# Designing a minibinder for a cysteine dioxygenase family protein

The target is a cysteine dioxygenase family protein from Pseudomonadota.

Target sequence: MSDQDYDLAQYVEDLRTITSEETDNKVILQRVSPLAKKFAASPGLIKDEYYACNVEQGYSLHLLHEDEDHGNAVFVIAWLPDHGTQAHNHKTWGVVVGMEGQEWETWWQRKDDGSTPGFAELELQTEHAVDPGQTSCVMPEDIHTVWNKTDAVSLSLHTYGKHINFTGRTEFDIAAKTEKTYVLAIE

Starting binder: MRSRLRFTAEDYRALRALRRRYRELLASADPNTEEGRRAARRYRYVIRVYEEQLEERFRRENQ

The predicted pose of the binder on its target:
């Protein structure tokens, strides 16, 4: 008896089912997380081209799926050693699953009230490793930093309620205490 | 002349570190397994693509 692998088409169908049935982001995350973990472990998901990292960004987003309205976007992200993101939000729910190597995730708490355009003050909340098979979930306003502290390229699976270049998400400069729109080059 | 550097010292250091790391991964893999064959493909892809992107940046900046 052959086992049937959980593939992208099945994962996308499940994402669509869940998001058609649920409007509470916390419930969406609870239902999506185990499926994302299952899909991230699928044999044959990792392709050689995913290891192509953008040298200017230090990491690359490889789009696997995006619904017609930019909804339910799925990426594999590759991270160069000693590279990562600035602190940022997503303005949508998201599920991250480690696939290969280790990523370091730092969570930030916003301390200002958001009333001054372009200004933001963040405080370190917590940080932890994300190893292969481990998940990290974000609510729309959650702020985190992702960094590859290892000496090899790392990979993670990212699922978002909407393609992150179309959410109006923002990034933060902690030292300068600024906030601005955040978009990235997609592979 | 072939003496002019095309990339920054940091770029060359990063590339050298990647080459060393992936050579180590390849050397520890059994070449007769899928894991070993995958390691060889990854070595070629990571290094080659990294070099190609550095070359593309150089061409763009020196058009």

All structures and binding effects here are model predictions, not experimental measurements.

## 1. Y22M

In the binder's first helix, Y22 hydrogen-bonds to the backbone of target V153. What does Y22M do?

The mutant is predicted to bind more weakly, with no reliable placement on the target. Methionine lacks the hydroxyl for that bond, which may explain the loss. The starting sequence remains the working design.

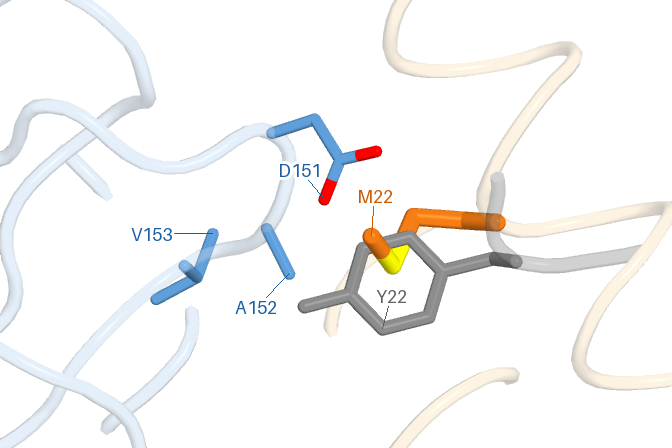
Y22M laid onto the earlier pose near target D151, A152 and V153, with the old side chain gray, the new one orange and target residues blue. These views use one predicted model apiece and draw its polar contacts as dashes; some don't hold up in repeat predictions, and the text doesn't count them.

## 2. L18I

Binder L18, also in the first helix, rests against target P81. How does L18I compare?

Predicted binding is about the same, so the working design stays. The pose shifts and I18 touches both L80 and P81. Elsewhere, gains and losses around target V55 and Y51 may cancel out.

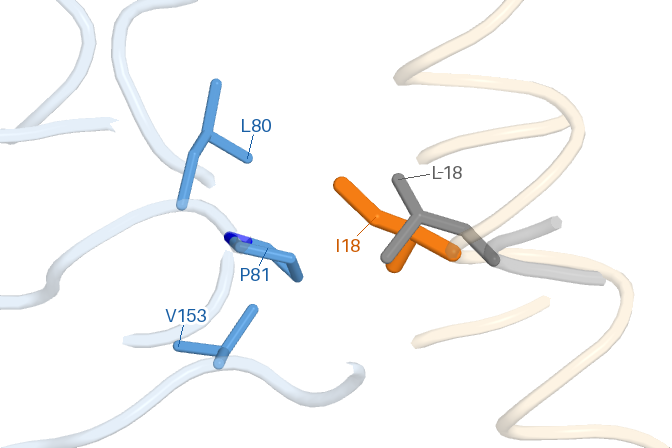
L18I with target L80, P81 and V153.

## 3. R41L

In the binder's second helix, R41 forms a salt bridge with target D48. What follows from R41L?

Weaker binding is predicted, and the pose becomes uncertain. Leucine cannot pair with a carboxylate, so a positive charge probably helps here.

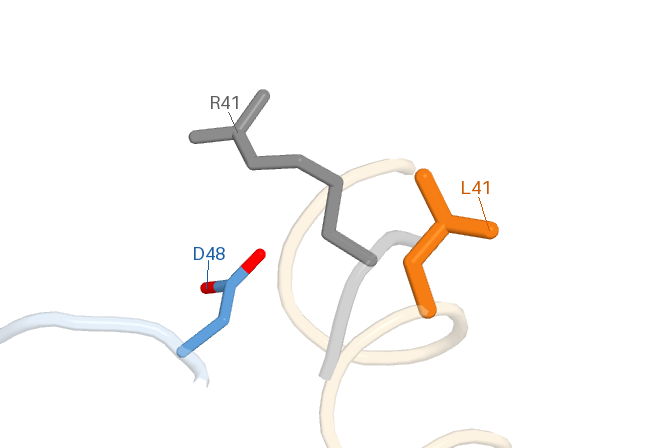
R41L with target D48.

## 4. R41T + R42N + R60N

Binder R41, R42 and R60 pair with target D48, E100 and E56, respectively, and R42 also packs against and hydrogen-bonds to Y51. What happens with R41T + R42N + R60N?

This mutant is predicted to bind more weakly and has no dependable pose. Removing positive charge opposite acidic residues is a plausible cause, though the substitutions cannot be judged separately.

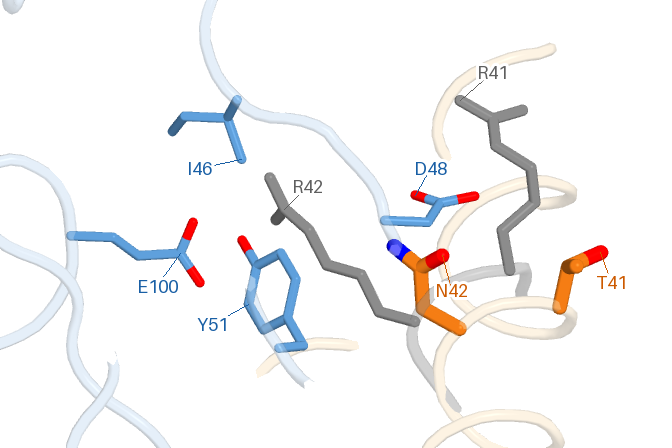
R42N and R41T laid onto the earlier pose near target I46, D48, Y51 and E100.

## 5. R42E

Binder R42 contacts target Y51 and E100. What is the effect of R42E alone?

The model predicts weaker binding and cannot place the binder confidently. Glutamate is shorter than arginine and would likely be repelled by target D48 and E100.

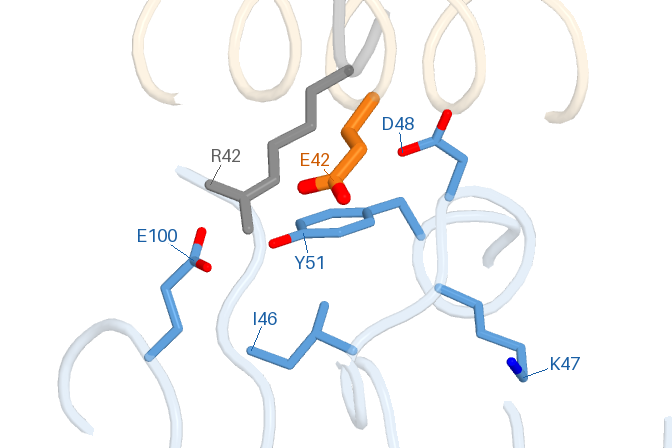
R42E laid onto the earlier pose near target D48, Y51 and E100.

## 6. L18V + Y45D + R60F

Binder L18 touches target P81, Y45 lies against D48, and R60 pairs with E56. How does L18V + Y45D + R60F fare?

It is predicted to bind more weakly, without a settled pose. An aspartate facing target D48 is one suspect, but reduced bulk at 18 or lost charge at 60 could also contribute.

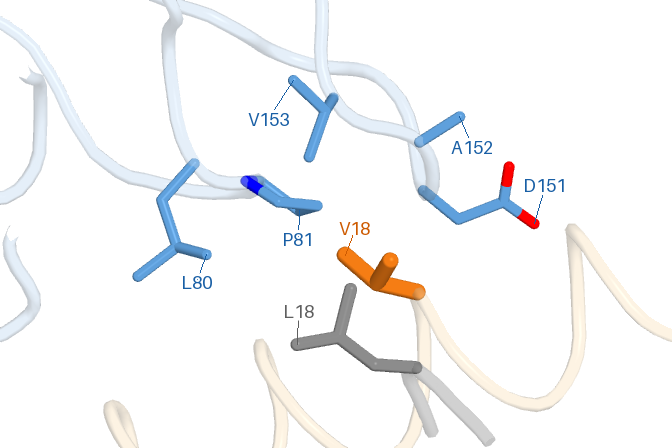
L18V with target L80, P81 and V153.

## 7. N62F

Near the binder's C-terminus, N62 makes no lasting contact with the target. What does N62F do?

Predicted binding is weaker, and no trustworthy pose emerges. The contacts do not explain this result.

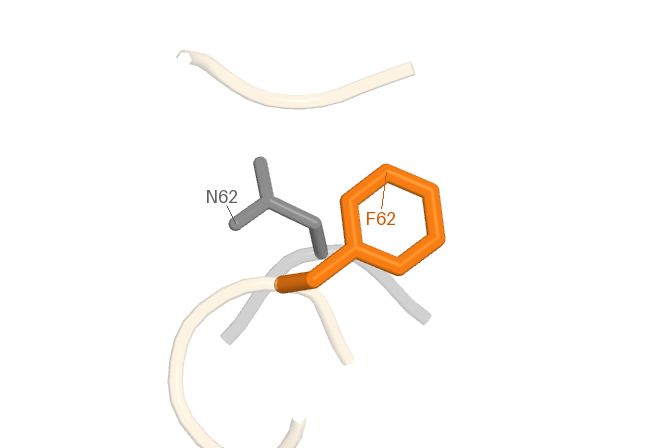
N62F, with no target residue close enough to draw.

## 8. R42Y + V46E + L54A

Binder R42 engages target Y51 and E100, V46 packs against Y51 and V153, and L54 meets V55. What comes of R42Y + V46E + L54A?

The mutant is expected to bind more weakly, and its placement is unclear. It removes a positive charge, puts an acid on a hydrophobic patch and shortens a packing side chain; any of these might be responsible.

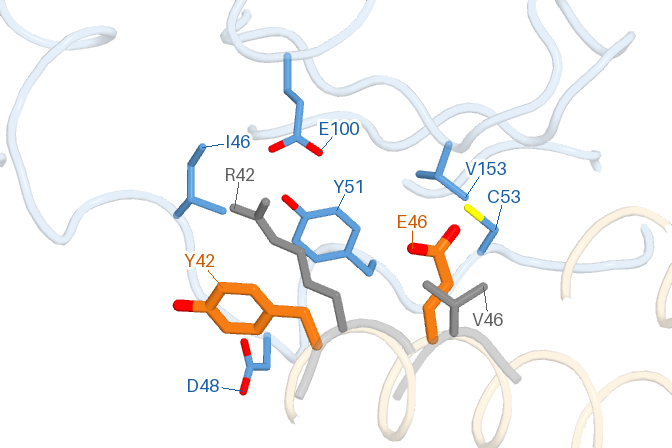
R42Y and V46E laid onto the earlier pose near target Y51, E100 and V153.

## 9. V49P

Within the second helix, binder V49 sits against target A52. What does V49P change?

Binding is predicted to weaken, with the pose left in doubt. Proline has no backbone amide hydrogen and probably distorts the helix carrying most of the interface.

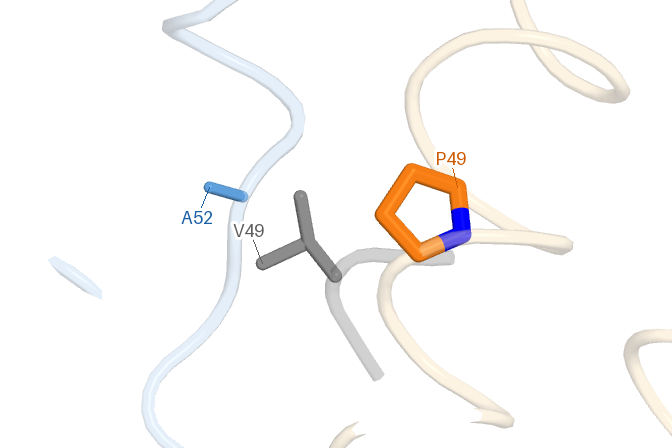
V49P with target A52.

## 10. R60G

Binder R60 makes a salt bridge with target E56. How does R60G compare?

This mutant is predicted to bind more weakly and lacks a convincing pose. Lost charge would fit all three replacements tried here, although glycine may also loosen the helix.

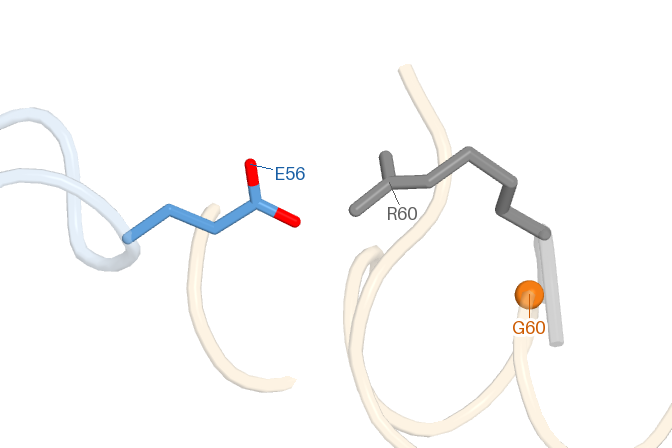
R60G with target E56.

## 11. R21L + R42H + V49T

Binder R21 pairs with target D151 and touches A152, R42 contacts Y51 and E100, and V49 touches A52. What happens with R21L + R42H + V49T?

The prediction is weaker binding, with no clear docking position. Losing two arginines and making position 49 more polar could each matter. The working design is still the starting sequence.

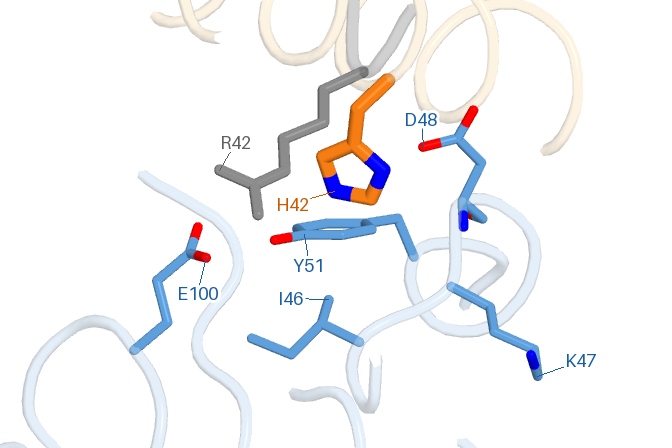
R42H laid onto the earlier pose near target D48, Y51 and E100.

## 12. Y50F

In the second helix, binder Y50 packs against target V55 and L80. What does Y50F do?

The mutant is predicted to bind much more tightly and becomes the working design. F50 keeps both contacts, and this hydrophobic patch probably prefers a ring without a hydroxyl, which is costly to bury unpaired.

Elsewhere, binder R42 trades its E100 salt bridge and Y51 hydrogen bond for packing on D48 and a hydrogen bond to the I46 backbone. Binder Y43 gains a hydrogen bond to the target's V153 backbone, while L54 eases away from V55.

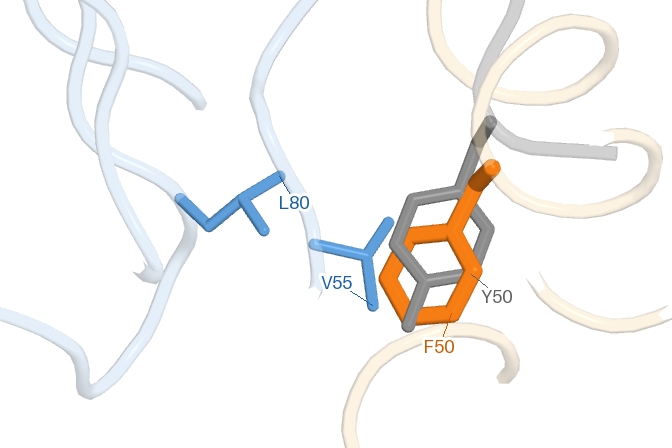
Y50F with target V55 and L80.

## 13. L5E + R21K + Y45F

Binder L5 lies in a loop without steady target contact, R21 now grazes target D151 and A152, and Y45 covers D48, E49, Y51 and A52. How does L5E + R21K + Y45F fare?

It is predicted to bind much more weakly than the working design. E5 makes no steady contact, K21 packs against A152, and F45 retains only D48 and E49. Binder V46 also loses target V153. Reduced packing may contribute, but no single substitution can be blamed.

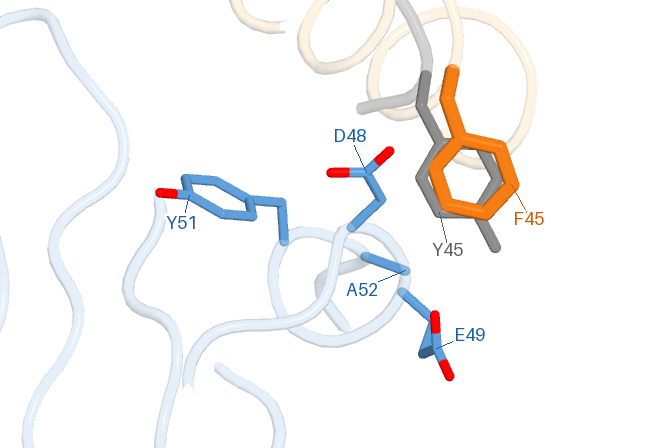
Y45F with target D48, E49, Y51 and A52.

## 14. L54I

Binder L54 only brushes target V55 in the working design. What follows from L54I?

Much weaker binding is predicted, and the pose is no longer reliable. So light a contact hardly explains this; isoleucine's branching near the backbone may suit the helix poorly here.

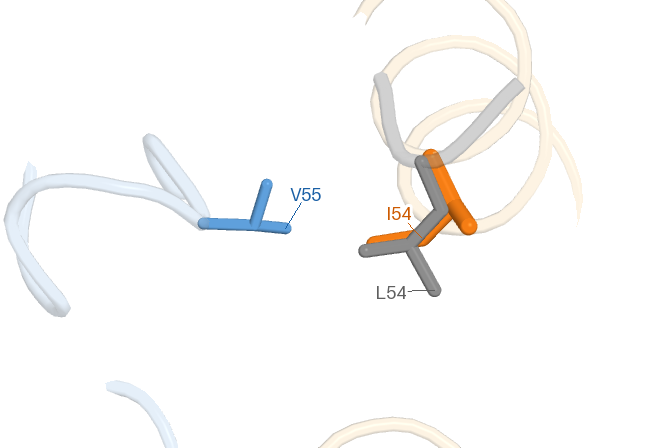
L54I with target V55.

## 15. A14V + Y45F + V46I

Binder A14 grazes target H83, Y45 covers D48, E49, Y51 and A52, and V46 meets Y51 and V153. What does A14V + Y45F + V46I do?

This mutant is predicted to bind more tightly, and all three substitutions enter the working design. V14 lightly touches L80, P81 and H83, F45 packs against E49 and A52, and I46 keeps both partners. Binder L54 regains target V55, although R41 loses its salt bridge.

The larger side chains at 14 and 46 may fill the interface better, but neither is tested alone. Y45F also appears in mutant 13, so its own effect is unresolved.

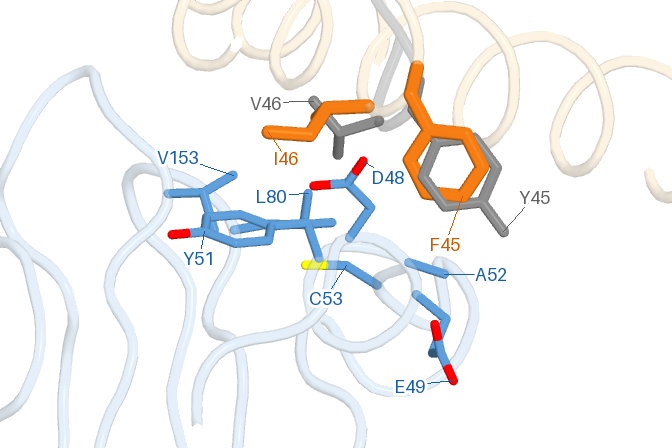
Y45F and V46I with target E49, Y51, A52 and V153.

## 16. R13H + L18K + R42E

Binder R13 now pairs with target D82, L18 rests on P81, and R42 pairs with D48 while contacting Y51. How does R13H + L18K + R42E compare?

The model predicts much weaker binding and finds no credible pose, so the working design stays. Charge reversal at 42 probably contributes, as in mutant 5, though the other substitutions may add to the loss.

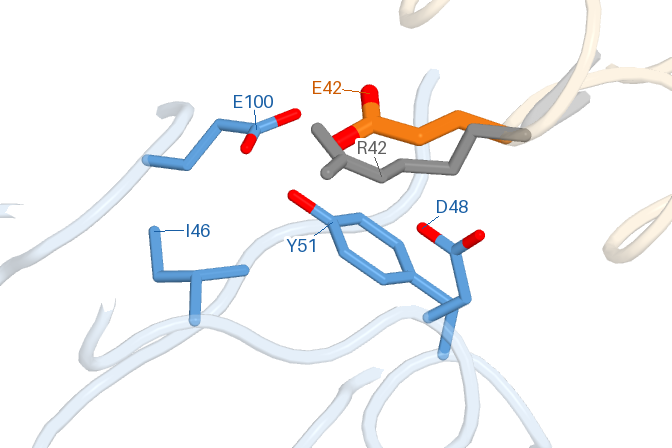
R42E laid onto the earlier pose near target I46, D48, Y51 and E100.

## 17. D11E

In the first helix, binder D11 has no steady target contact. What is the effect of D11E?

The mutant is predicted to bind more tightly and becomes the working design. E11 just reaches target V55. Binder V14 now packs against P81 and R41 recovers its D48 salt bridge, while E10 and A17 lose contact with H83 and P81, respectively. Glutamate favors helices more than aspartate does, so the benefit may be indirect.

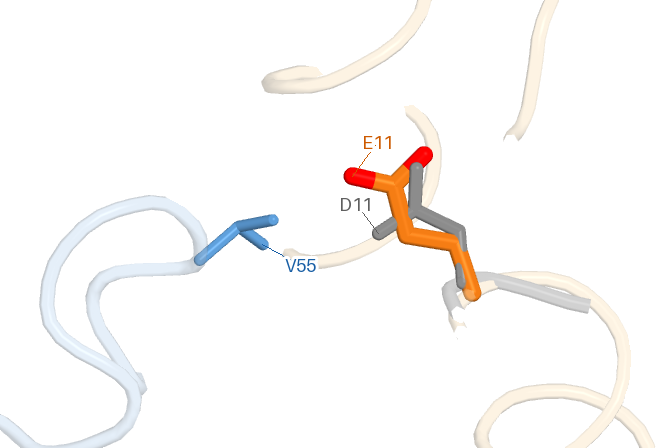
D11E with target V55.

## What this target wants

The best design overall is mutant 17, carrying D11E + A14V + Y45F + V46I + Y50F. It has a confidently modelled interface and is predicted to bind much more tightly than the starting binder.

Final binder: MRSRLRFTAEEYRVLRALRRRYRELLASADPNTEEGRRAARRYRFIIRVFEEQLEERFRRENQ

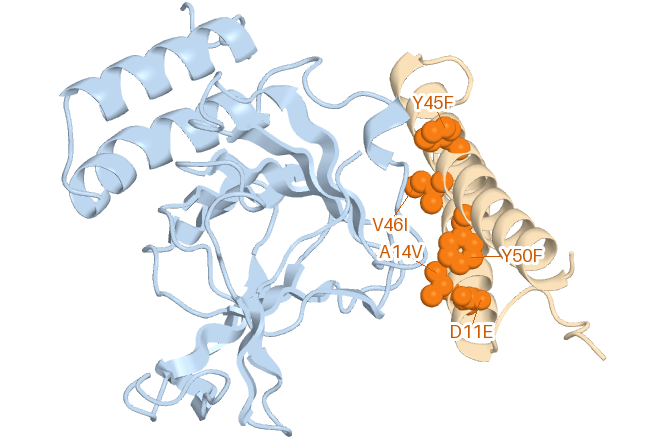
The final complex, with the target pale blue, the binder pale orange and side chains that differ from the start as orange spheres.

The predictions favor a hydrophobic face on the binder's second helix. The clearest preference is phenylalanine at 50, against target V55 and L80. Around it, F45 covers the target's D48, E49, Y51 and A52, I46 meets Y51 and V153, V49 meets A52, and L54 meets V55. From the first helix, V14 and a leucine or isoleucine at 18 suit target P81, and glutamate is preferred over aspartate at 11.

Polar contacts frame this face. Arginines at 41 and 42 pair with target D48, and binder R20 pairs with D151. Binder Y43 hydrogen-bonds to the target backbone at V153, and Q53 does so at C53 and V55. Binder E10 remains near the like-charged target D82, an untested possible weakness.

The predictions favor keeping Y22, R41, R60 and N62, and avoiding an acid at 42, proline at 49 and isoleucine at 54. Charged residues at 18, 45 and 46 also look unpromising, though they appear only alongside other substitutions.